A phenylalanine, flanked by a tyrosine and two leucines along one helix, lay at the heart of the site on this target, a phosphoesterase from Bacillota. The binder was a 66-residue minibinder. All structures and binding effects described here, however plausible, were computed rather than measured.

Target sequence: MKLIIVSDTHLRVERLIHRISEIENVDMILHLGDMVRDANTIAKRLGKKVIEVKGNCDMTGDKIPITRQLIWQNKKILMTHGHEYNVKTSLNRLFYKALESQPDIVLFGHTHMPMQETLGGILFLNPGSATYPREFRMPSFGVLDYINGEIVTDIITF

Starting binder: HRARVPDLDPTVAEVLDDYLRYAERQGDTSVDLPELTRFVVPNAPRIAAARAARRAAGDPGFEELN

Predicted starting complex, target first:
């Protein structure tokens, strides 16, 4: 059973949709914002549930929250686009937030740079940008795979 | 830097060490160790308890996905 983590799709999702369609046992998709409109397109095209938070480029008013705190397979997940924590400059503020709420996993975007790090016993994952990667990187997304009571994470480039 | 915080609770020391090592690898000079310590030290018992109980069901701050 898998969660697909996507971020910073910026209105261009055709390659992403095709690549996700090749993955079996996808439970649902988490979209970290920029742009929430893409979440609806992905959900319709793949026939999968998509849960989203809004990014700094999203103009959805109060309908879509900036942050969500979710439980999946008994794991506590904090998901955010990360712009309110100034993650392009430093992870200090996001790290403090994670220490307050004590998630198992923090999902964030905004930087367009993939990341997988365990900090203070908390897994931090940034899927990178599905469309506009930084620093000569390929487009990417994240995977959380629940196997035999454990979470296995990956960053897939395409 | 371990000598800078000699009597620190092991949970606090691990948290500080993990983040400081990460910040150093990234070249991040914005980490304010006194500020980080001032946040982590008074929260250490809660952090330790939460890390021990992390898989507890029914956390009021988190919503179940189905």
């Amino acid at each position: 059973m898998k969660l697909i983590i996507v971020s910073d799709t910026h209105l261009r999702v055709e390659r992403l949709i095709h690549r996700i369609s090749e993955i079996e046992n996808v439970d649902m998709i988490l979209h970290l914002g920029d742009m929430v409109r893409d979440a609806n397109t992905i959900a319709k095209r793949l026939g999968k549930k998509v849960i989203e938070v809004k990014g700094n480029c999203d103009m959805t008013g109060d309908k879509i929250p900036i942050t969500r705190q979710l439980i999946w397979q008994n794991k506590k997940i904090l998901m955010t686009h990360g712009h309110e924590y100034n993650v392009k400059t430093s992870l200090n503020r996001l790290f403090y937030k994670a220490l307050e709420s004590q998630p198992d996993i923090v999902l964030f975007g905004h930087t367009h740079m993939p990341m997988q790090e365990t900090l203070g016993g908390i897994l931090f994952l940034n899927p990178g940008s599905a469309t506009y990667p930084r620093e000569f990187r390929m487009p990417s997304f994240g995977v959380l795979d629940y196997i035999n009571g454990e979470i296995v994470t990956d960053i897939i480039t395409f | 830097h371990r000598a800078r915080v000699p009597d620190l609770d092991p949970t606090v020391a691990e948290v500080l060490d993990d983040y400081l090592r990460y910040a150093e690898r990234q070249g991040d000079t914005s980490v304010d160790l006194p500020e980080l310590t001032r946040f982590v030290v008074p929260n250490a018992p809660r952090i330790a308890a939460a890390r021990a109980a992390r898989r507890a069901a029914g956390d009021p701050g988190f919503e179940e996905l189905n």

At the start, the binder's first helix laid Val15, Tyr19 and Tyr22 across a patch including target Leu91, Phe95 and Leu119. From its second helix, Leu36, Phe39 and Ile47 covered target Phe95, Tyr96 and Leu99, while its C-terminal tail ran alongside target Gln69 and Ile71. Each candidate was made from the best design so far, called the parent, and compared with it.

## Candidate 1: F39R/F62M

The F39R/F62M variant was predicted to gain a great deal of affinity and became the parent. In binder helix 2, Phe39 had rested against target Tyr96 and Leu99. Arg39 kept the Tyr96 contact and formed a salt bridge with target Glu100, its long stem and charged tip apparently suiting this rim. Binder Met62 lost the contacts Phe62 had made around target Ile71, and the tail's backbone hydrogen bonds went as the binder shifted. Neither change was tested alone.

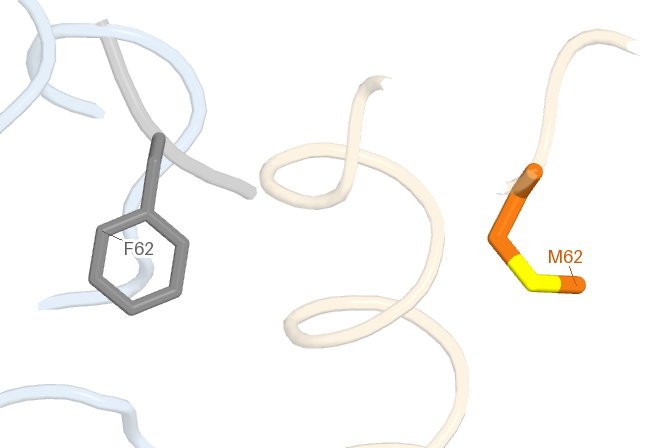
F62M, with the old binder laid onto the new pose, the old side chain gray and the new orange; target residues, blue in close-ups, are too distant to appear here. The close-ups each come from a single predicted structure, whose polar contacts are dashed; only those that persist from model to model count as bonds in the text.

## Candidate 2: Y19E/L36V

Given Y19E/L36V, predicted binding dropped sharply, and the binder could not be placed reliably. Binder Tyr19 had touched target Leu91, Phe95 and Leu119 and hydrogen-bonded to Asn92, while binder Leu36 had covered target Phe95 and Tyr96. A charge and a shorter side chain probably fitted this oily centre poorly, though their effects could not be separated.

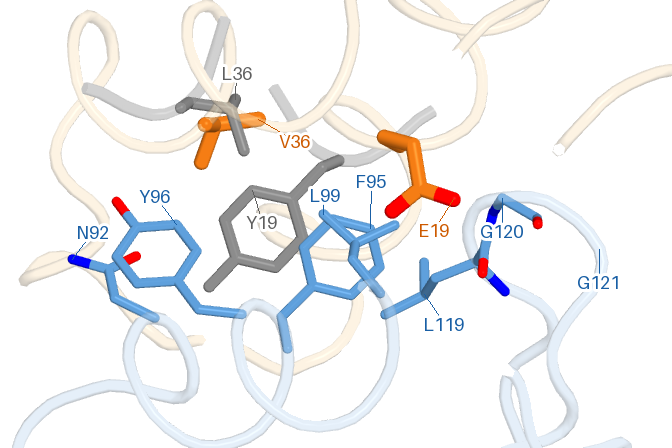
Y19E/L36V laid onto the parent's pose, near target Asn92, Phe95, Tyr96 and Leu119.

## Candidate 3: I47A/R54E

Evaluated next, I47A/R54E was predicted to bind about as strongly as the parent and was not kept. In binder helix 2, Ile47 had grazed target Leu99 and Gln102, and Ala47 settled against Gln102. Reversing the charge at binder position 54 traded a salt bridge with target Asp104 for one with Lys76. The binder shifted and its N-terminus found new contacts, so gains may have offset losses.

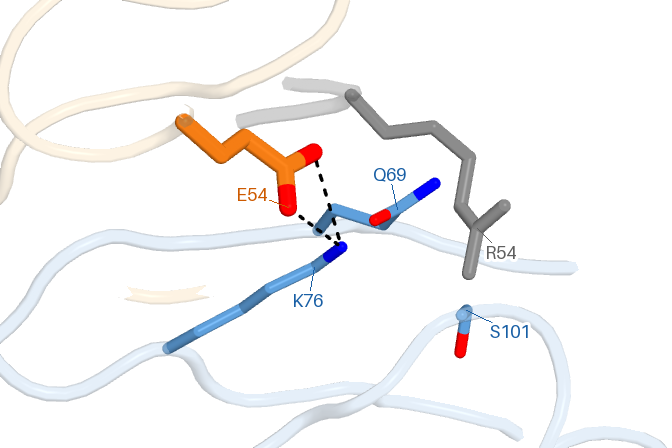
R54E with target Gln69, Lys76 and Ser101, the old binder laid onto the new pose.

## Candidate 4: Y22R

With Y22R introduced, binding was expected to weaken greatly. Binder Tyr22 had lain against target Leu91, Met115, Glu117 and Leu119. Arginine gained a salt bridge with Glu117 but lost Leu91 as the binder moved. The charge pair seemed a poor substitute for a broad ring on this mostly hydrophobic surface.

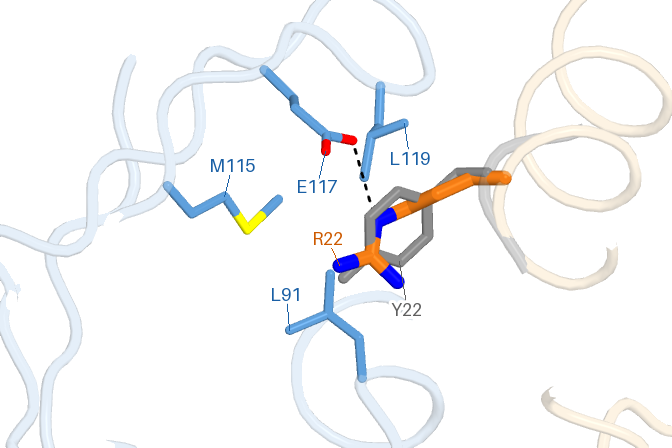
Y22R with target Leu91, Met115, Glu117 and Leu119.

## Candidate 5: E35D/V40I

Modelled binding after E35D/V40I deteriorated. In binder helix 2, Glu35 had leaned on target Tyr96, which the shorter aspartate scarcely reached. Binder Ile40 made fuller contact with target Leu99 than valine had. The loss at Tyr96 may have outweighed that gain, but neither change was isolated.

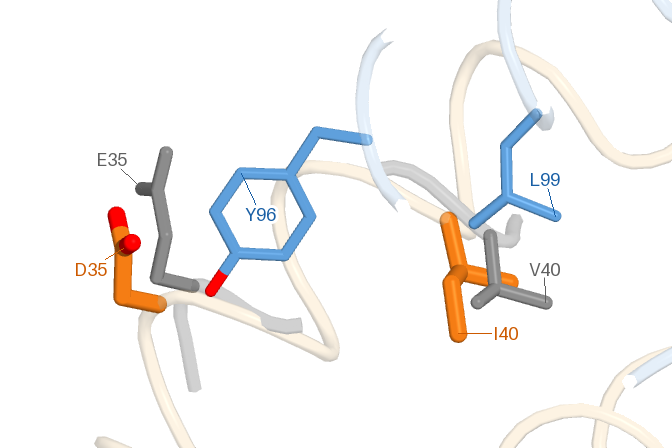
E35D/V40I with target Tyr96 and Leu99.

## Candidate 6: S30D

After S30D, the binder was predicted to bind far more loosely. Ser30, in the loop between the binder's helices, had hydrogen-bonded to target Asn92. Aspartate made no lasting contact and the binder shifted, suggesting that this spot suited a neutral hydroxyl better than a carboxylate.

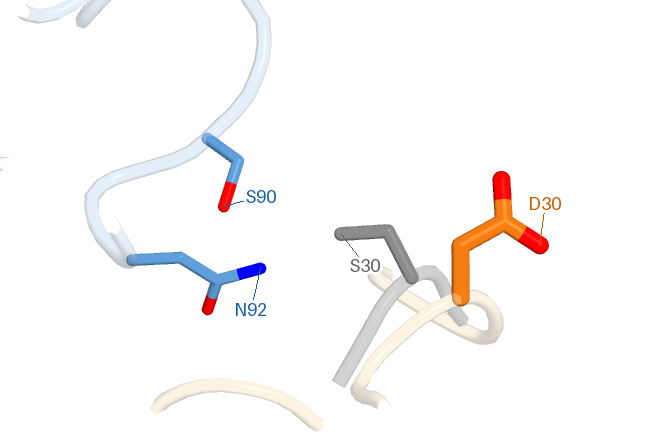
S30D with target Ser90 and Asn92.

## Candidate 7: V15D/I47L

The V15D/I47L variant was computed to lose much affinity. Binder Val15 had touched target Phe95 and Gly120, but aspartate kept only Gly120. Binder Leu47 gained contact with target Leu99 and Glu100, and the tail touched down again. The likeliest cost was placing a charge beside the Phe95 ring, although Leu47 could have contributed.

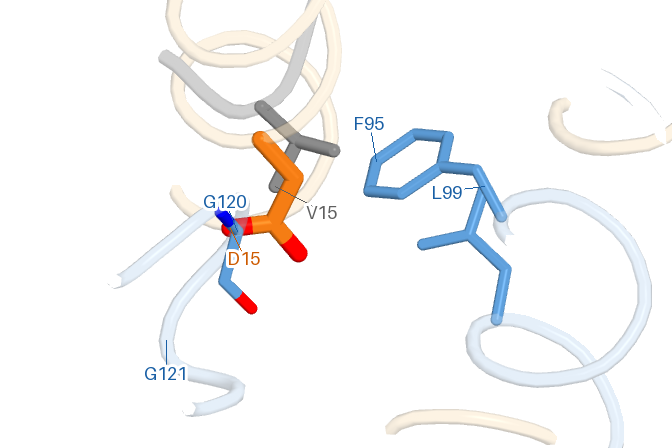
V15D with target Phe95, Leu99, Gly120 and Gly121.

## Candidate 8: V31L

Given V31L, predicted binding dropped. Val31, in the binder's connecting loop, had only brushed target Asn92, and leucine brushed both Asn92 and Tyr96. The binder shifted, but these faint contacts did not explain the loss.

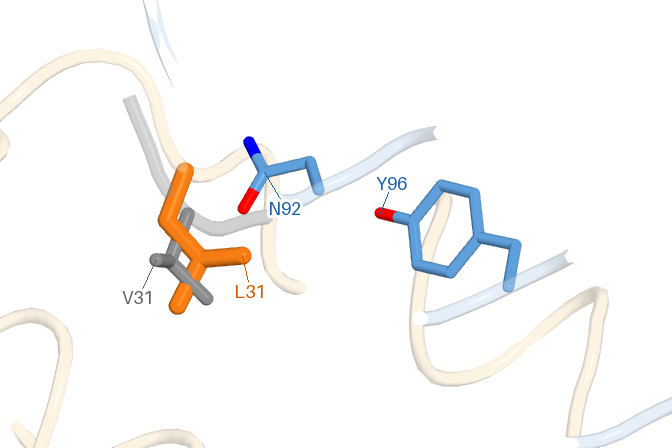
V31L with target Asn92 and Tyr96.

## Candidate 9: V15S/R51L

On evaluation, V15S/R51L was predicted to bind much more weakly than the parent. Binder Ser15 scarcely reached target Phe95, while position 51 in helix 2 went from skimming target Gly120 and Gly121 to resting on Gln102. In the shifted complex, binder Tyr19 lost target Leu119 and binder Ser30 lost its bond to target Asn92. As in candidate 7, a polar residue at position 15 was the suspect, again with a second change present.

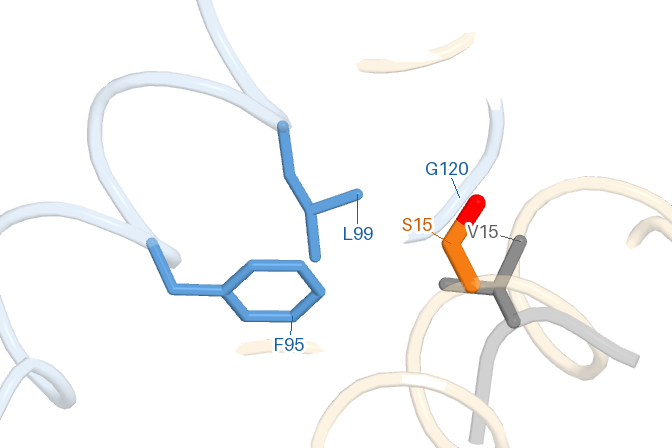
V15S with target Phe95, Leu99 and Gly120.

## Candidate 10: D18W/R39I

With D18W/R39I introduced, binding was expected to weaken severely, and no trustworthy arrangement of the complex emerged. Asp18, in binder helix 1, had hydrogen-bonded to the backbone of target Gly120, and binder Arg39 had engaged target Tyr96 and Glu100. Tryptophan may have crowded the Gly120 loop, and isoleucine could not form a salt bridge. Either or both could have been responsible.

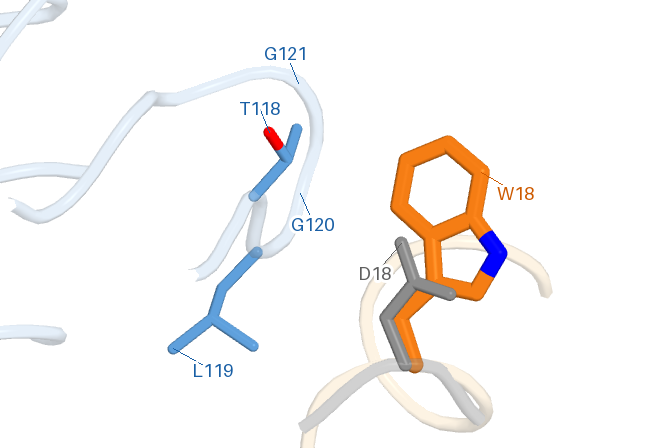
D18W with target Thr118, Leu119, Gly120 and Gly121.

## Candidate 11: E35F

Computed binding after E35F worsened. Binder Glu35 had lain against target Tyr96, whereas phenylalanine met Asn92 and Arg93. The binder shifted, gaining some contacts but pulling its Tyr19 off target Leu119 and its Tyr22 off target Leu91. The new ring apparently found a place at the expense of helix 1.

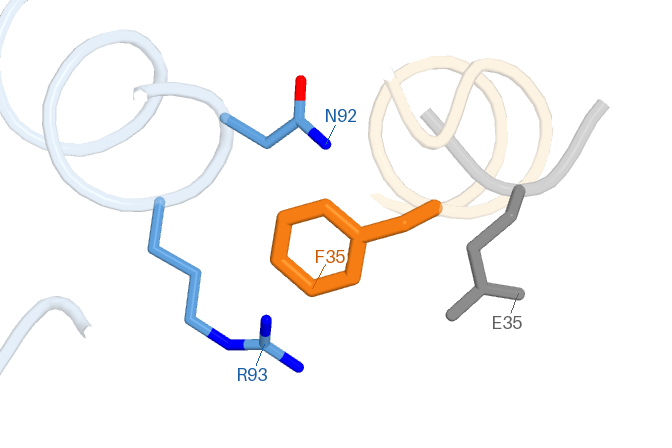
E35F with target Asn92 and Arg93, the old binder laid onto the new pose.

## Candidate 12: P42A

After P42A, the binder was predicted to bind more tightly and became the parent, retaining F39R/F62M. Neither residue at position 42 held any contact with the target. Proline disrupts helical hydrogen bonding, so alanine may have let helix 2 settle better. Binder Asn43 now met target Leu99, binder Ala50 met target Gln102, and binder Arg54 hydrogen-bonded to the backbone of target Pro103. Binder Tyr19 lost its packing against target Asn92 but kept its hydrogen bonds.

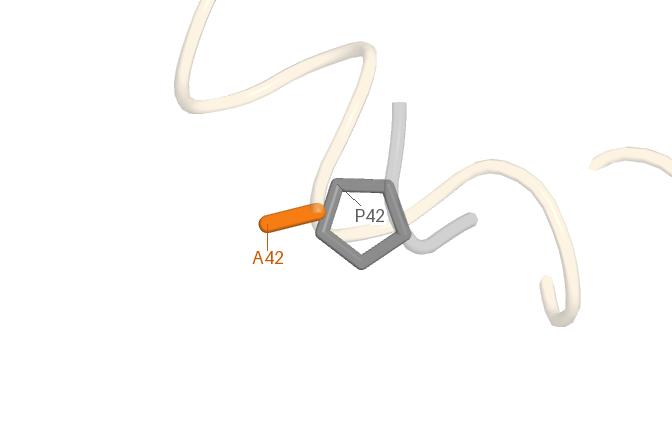
P42A, with no target residue near enough to draw.

## Candidate 13: Y22R

The Y22R variant of the new parent was predicted to lose affinity heavily. This time binder Arg22 kept all the tyrosine's partners, including target Leu91, and added the salt bridge with Glu117. Losing Leu91 therefore could not explain both results, and the flat aromatic ring itself probably mattered.

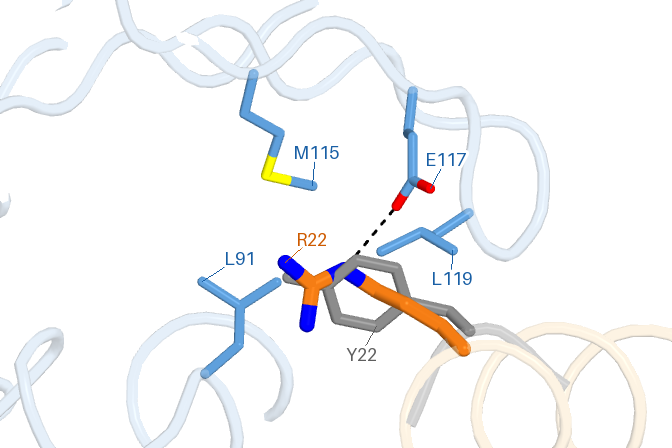
Y22R beside target Leu91, Met115, Glu117 and Leu119.

## Candidate 14: A3L/D7T

Given A3L/D7T, modelled binding stayed level, and the parent was retained. Both positions lay in the binder's N-terminal loop and had no persistent target contact before or after, which probably explained their tolerance.

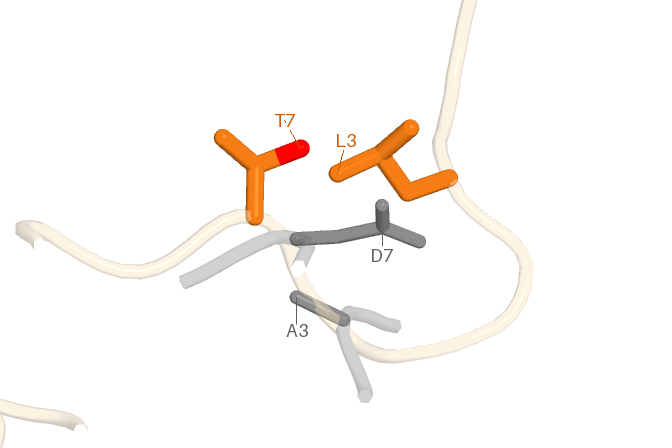
A3L/D7T, the old binder laid onto the new pose, with no target residue in range.

## Candidate 15: D59E/P60E

When evaluated, D59E/P60E roughly matched the parent in predicted affinity and was not carried forward. These binder tail positions did not engage the target in either design. A shift took binder Asp18 off target Leu119 at no evident cost.

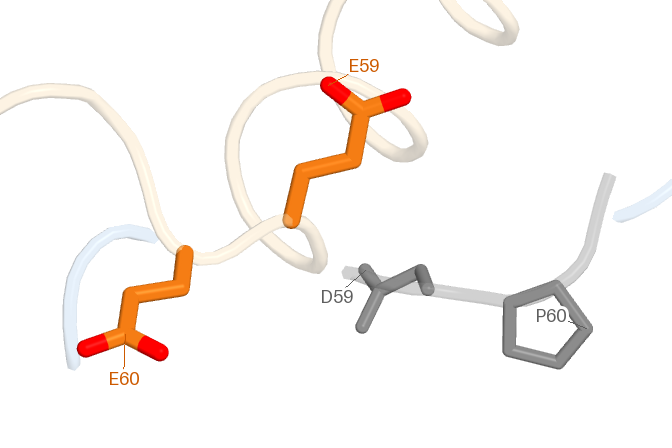
D59E/P60E, the old binder laid onto the new pose, with no target residue nearby.

## Candidate 16: D7T/D18S

With D7T/D18S introduced, binding was expected to stay about the same, so the parent stood. Binder position 7 remained free of the target. Binder Ser18 gave up aspartate's contact with target Leu119 but preserved the hydrogen bond to the Gly120 backbone, suggesting that a small polar group sufficed without the charge.

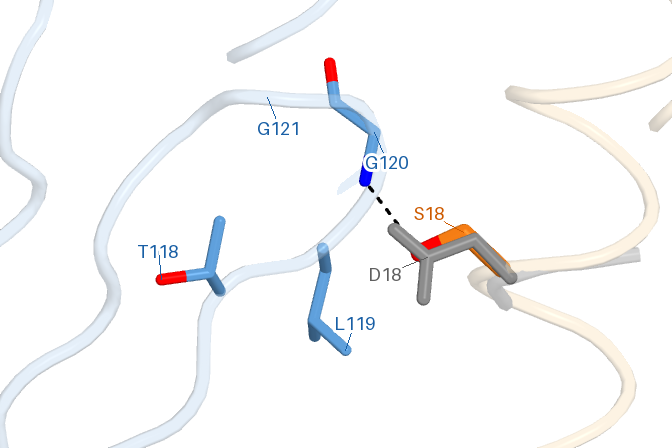
D18S with target Thr118, Leu119, Gly120 and Gly121.

## Candidate 17: I47V

Predicted binding after I47V deteriorated. Binder Ile47 had lightly touched target Leu99 and Gln102. Valine sat against Gln102, and binder Arg54 lost its hydrogen bond to the backbone of target Gly121. That loss may have contributed, but size alone was a doubtful explanation, since the smaller alanine had been tolerated alongside R54E in the earlier parent.

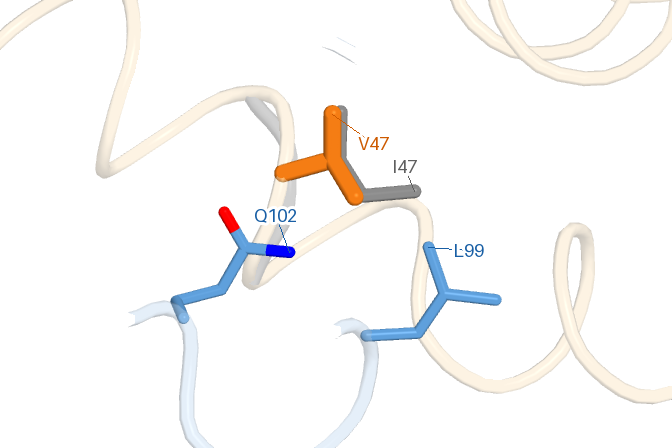
I47V with target Leu99 and Gln102.

## Candidate 18: S30T/A44V

After S30T/A44V, the binder was predicted to bind much as before, and neither change was kept. Binder Ser30 had hydrogen-bonded to target Ser90 and Asn92, while threonine held Asn92 through both side chain and backbone. Position 44 in binder helix 2 stayed out of contact. Binder Arg54 lost its bonds to target Pro103 and Gly121, casting doubt on their importance in the previous candidate.

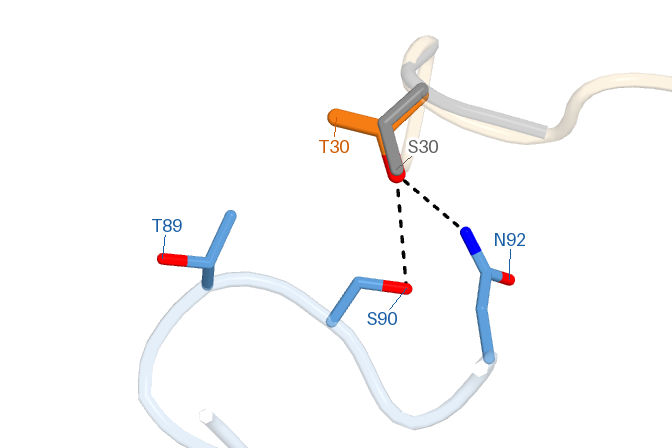
S30T with target Thr89, Ser90 and Asn92.

## Candidate 19: S30T

The S30T variant was computed to keep roughly the parent's affinity and did not replace it. Binder Thr30 again let go of target Ser90 while holding Asn92. Set against S30D, this suggested that the hydroxyl was the useful feature and that an extra methyl was tolerated.

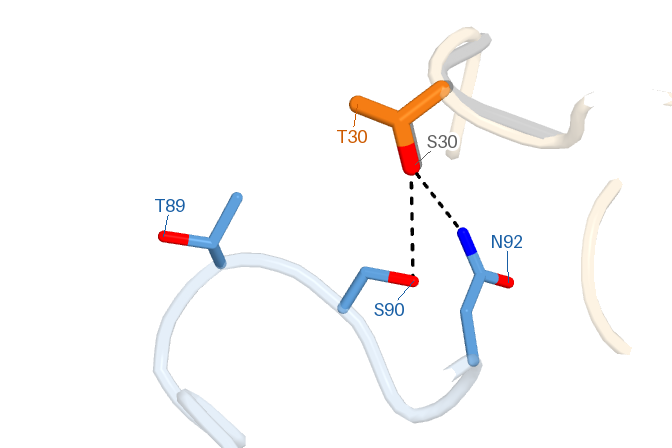
S30T beside target Thr89, Ser90 and Asn92.

## What the target wanted

The best design was candidate 12, carrying F39R/P42A/F62M. It was predicted to bind far better than the start, with a confidently modelled interface.

Final binder: HRARVPDLDPTVAEVLDDYLRYAERQGDTSVDLPELTRRVVANAPRIAAARAARRAAGDPGMEELN

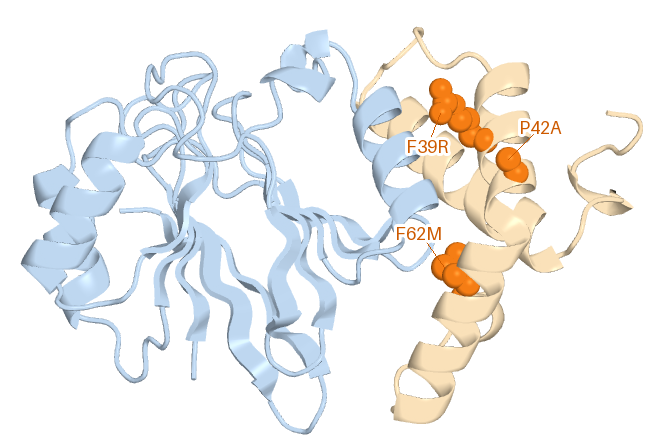
The whole final complex, with the target pale blue, the binder pale orange and side chains that differ from the start as orange spheres.

The predictions favored a hydrophobic centre over target Leu91, Phe95 and Leu119. On the binder, this meant an aromatic ring at position 22 and, judging from paired changes, a nonpolar residue at 15, tyrosine at 19 and leucine at 36.

Around that centre, they favored a hydroxyl at binder position 30 for target Asn92, a small hydrogen-bonding residue at 18 for target Gly120, and glutamate at 35 against target Tyr96. Binder Arg39 also lay on Tyr96, although its salt bridge was absent from the final complex. Helix 2 did better with alanine than proline at 42, and with isoleucine than valine at 47. The terminal loops tolerated the later changes made there.

The predictions argued against arginine at binder position 22 despite its salt bridge, aspartate at 30, leucine at 31, and aspartate or phenylalanine at 35. Less certainly, they disfavored polar residues at 15, a charge at 19 and bulk at 18.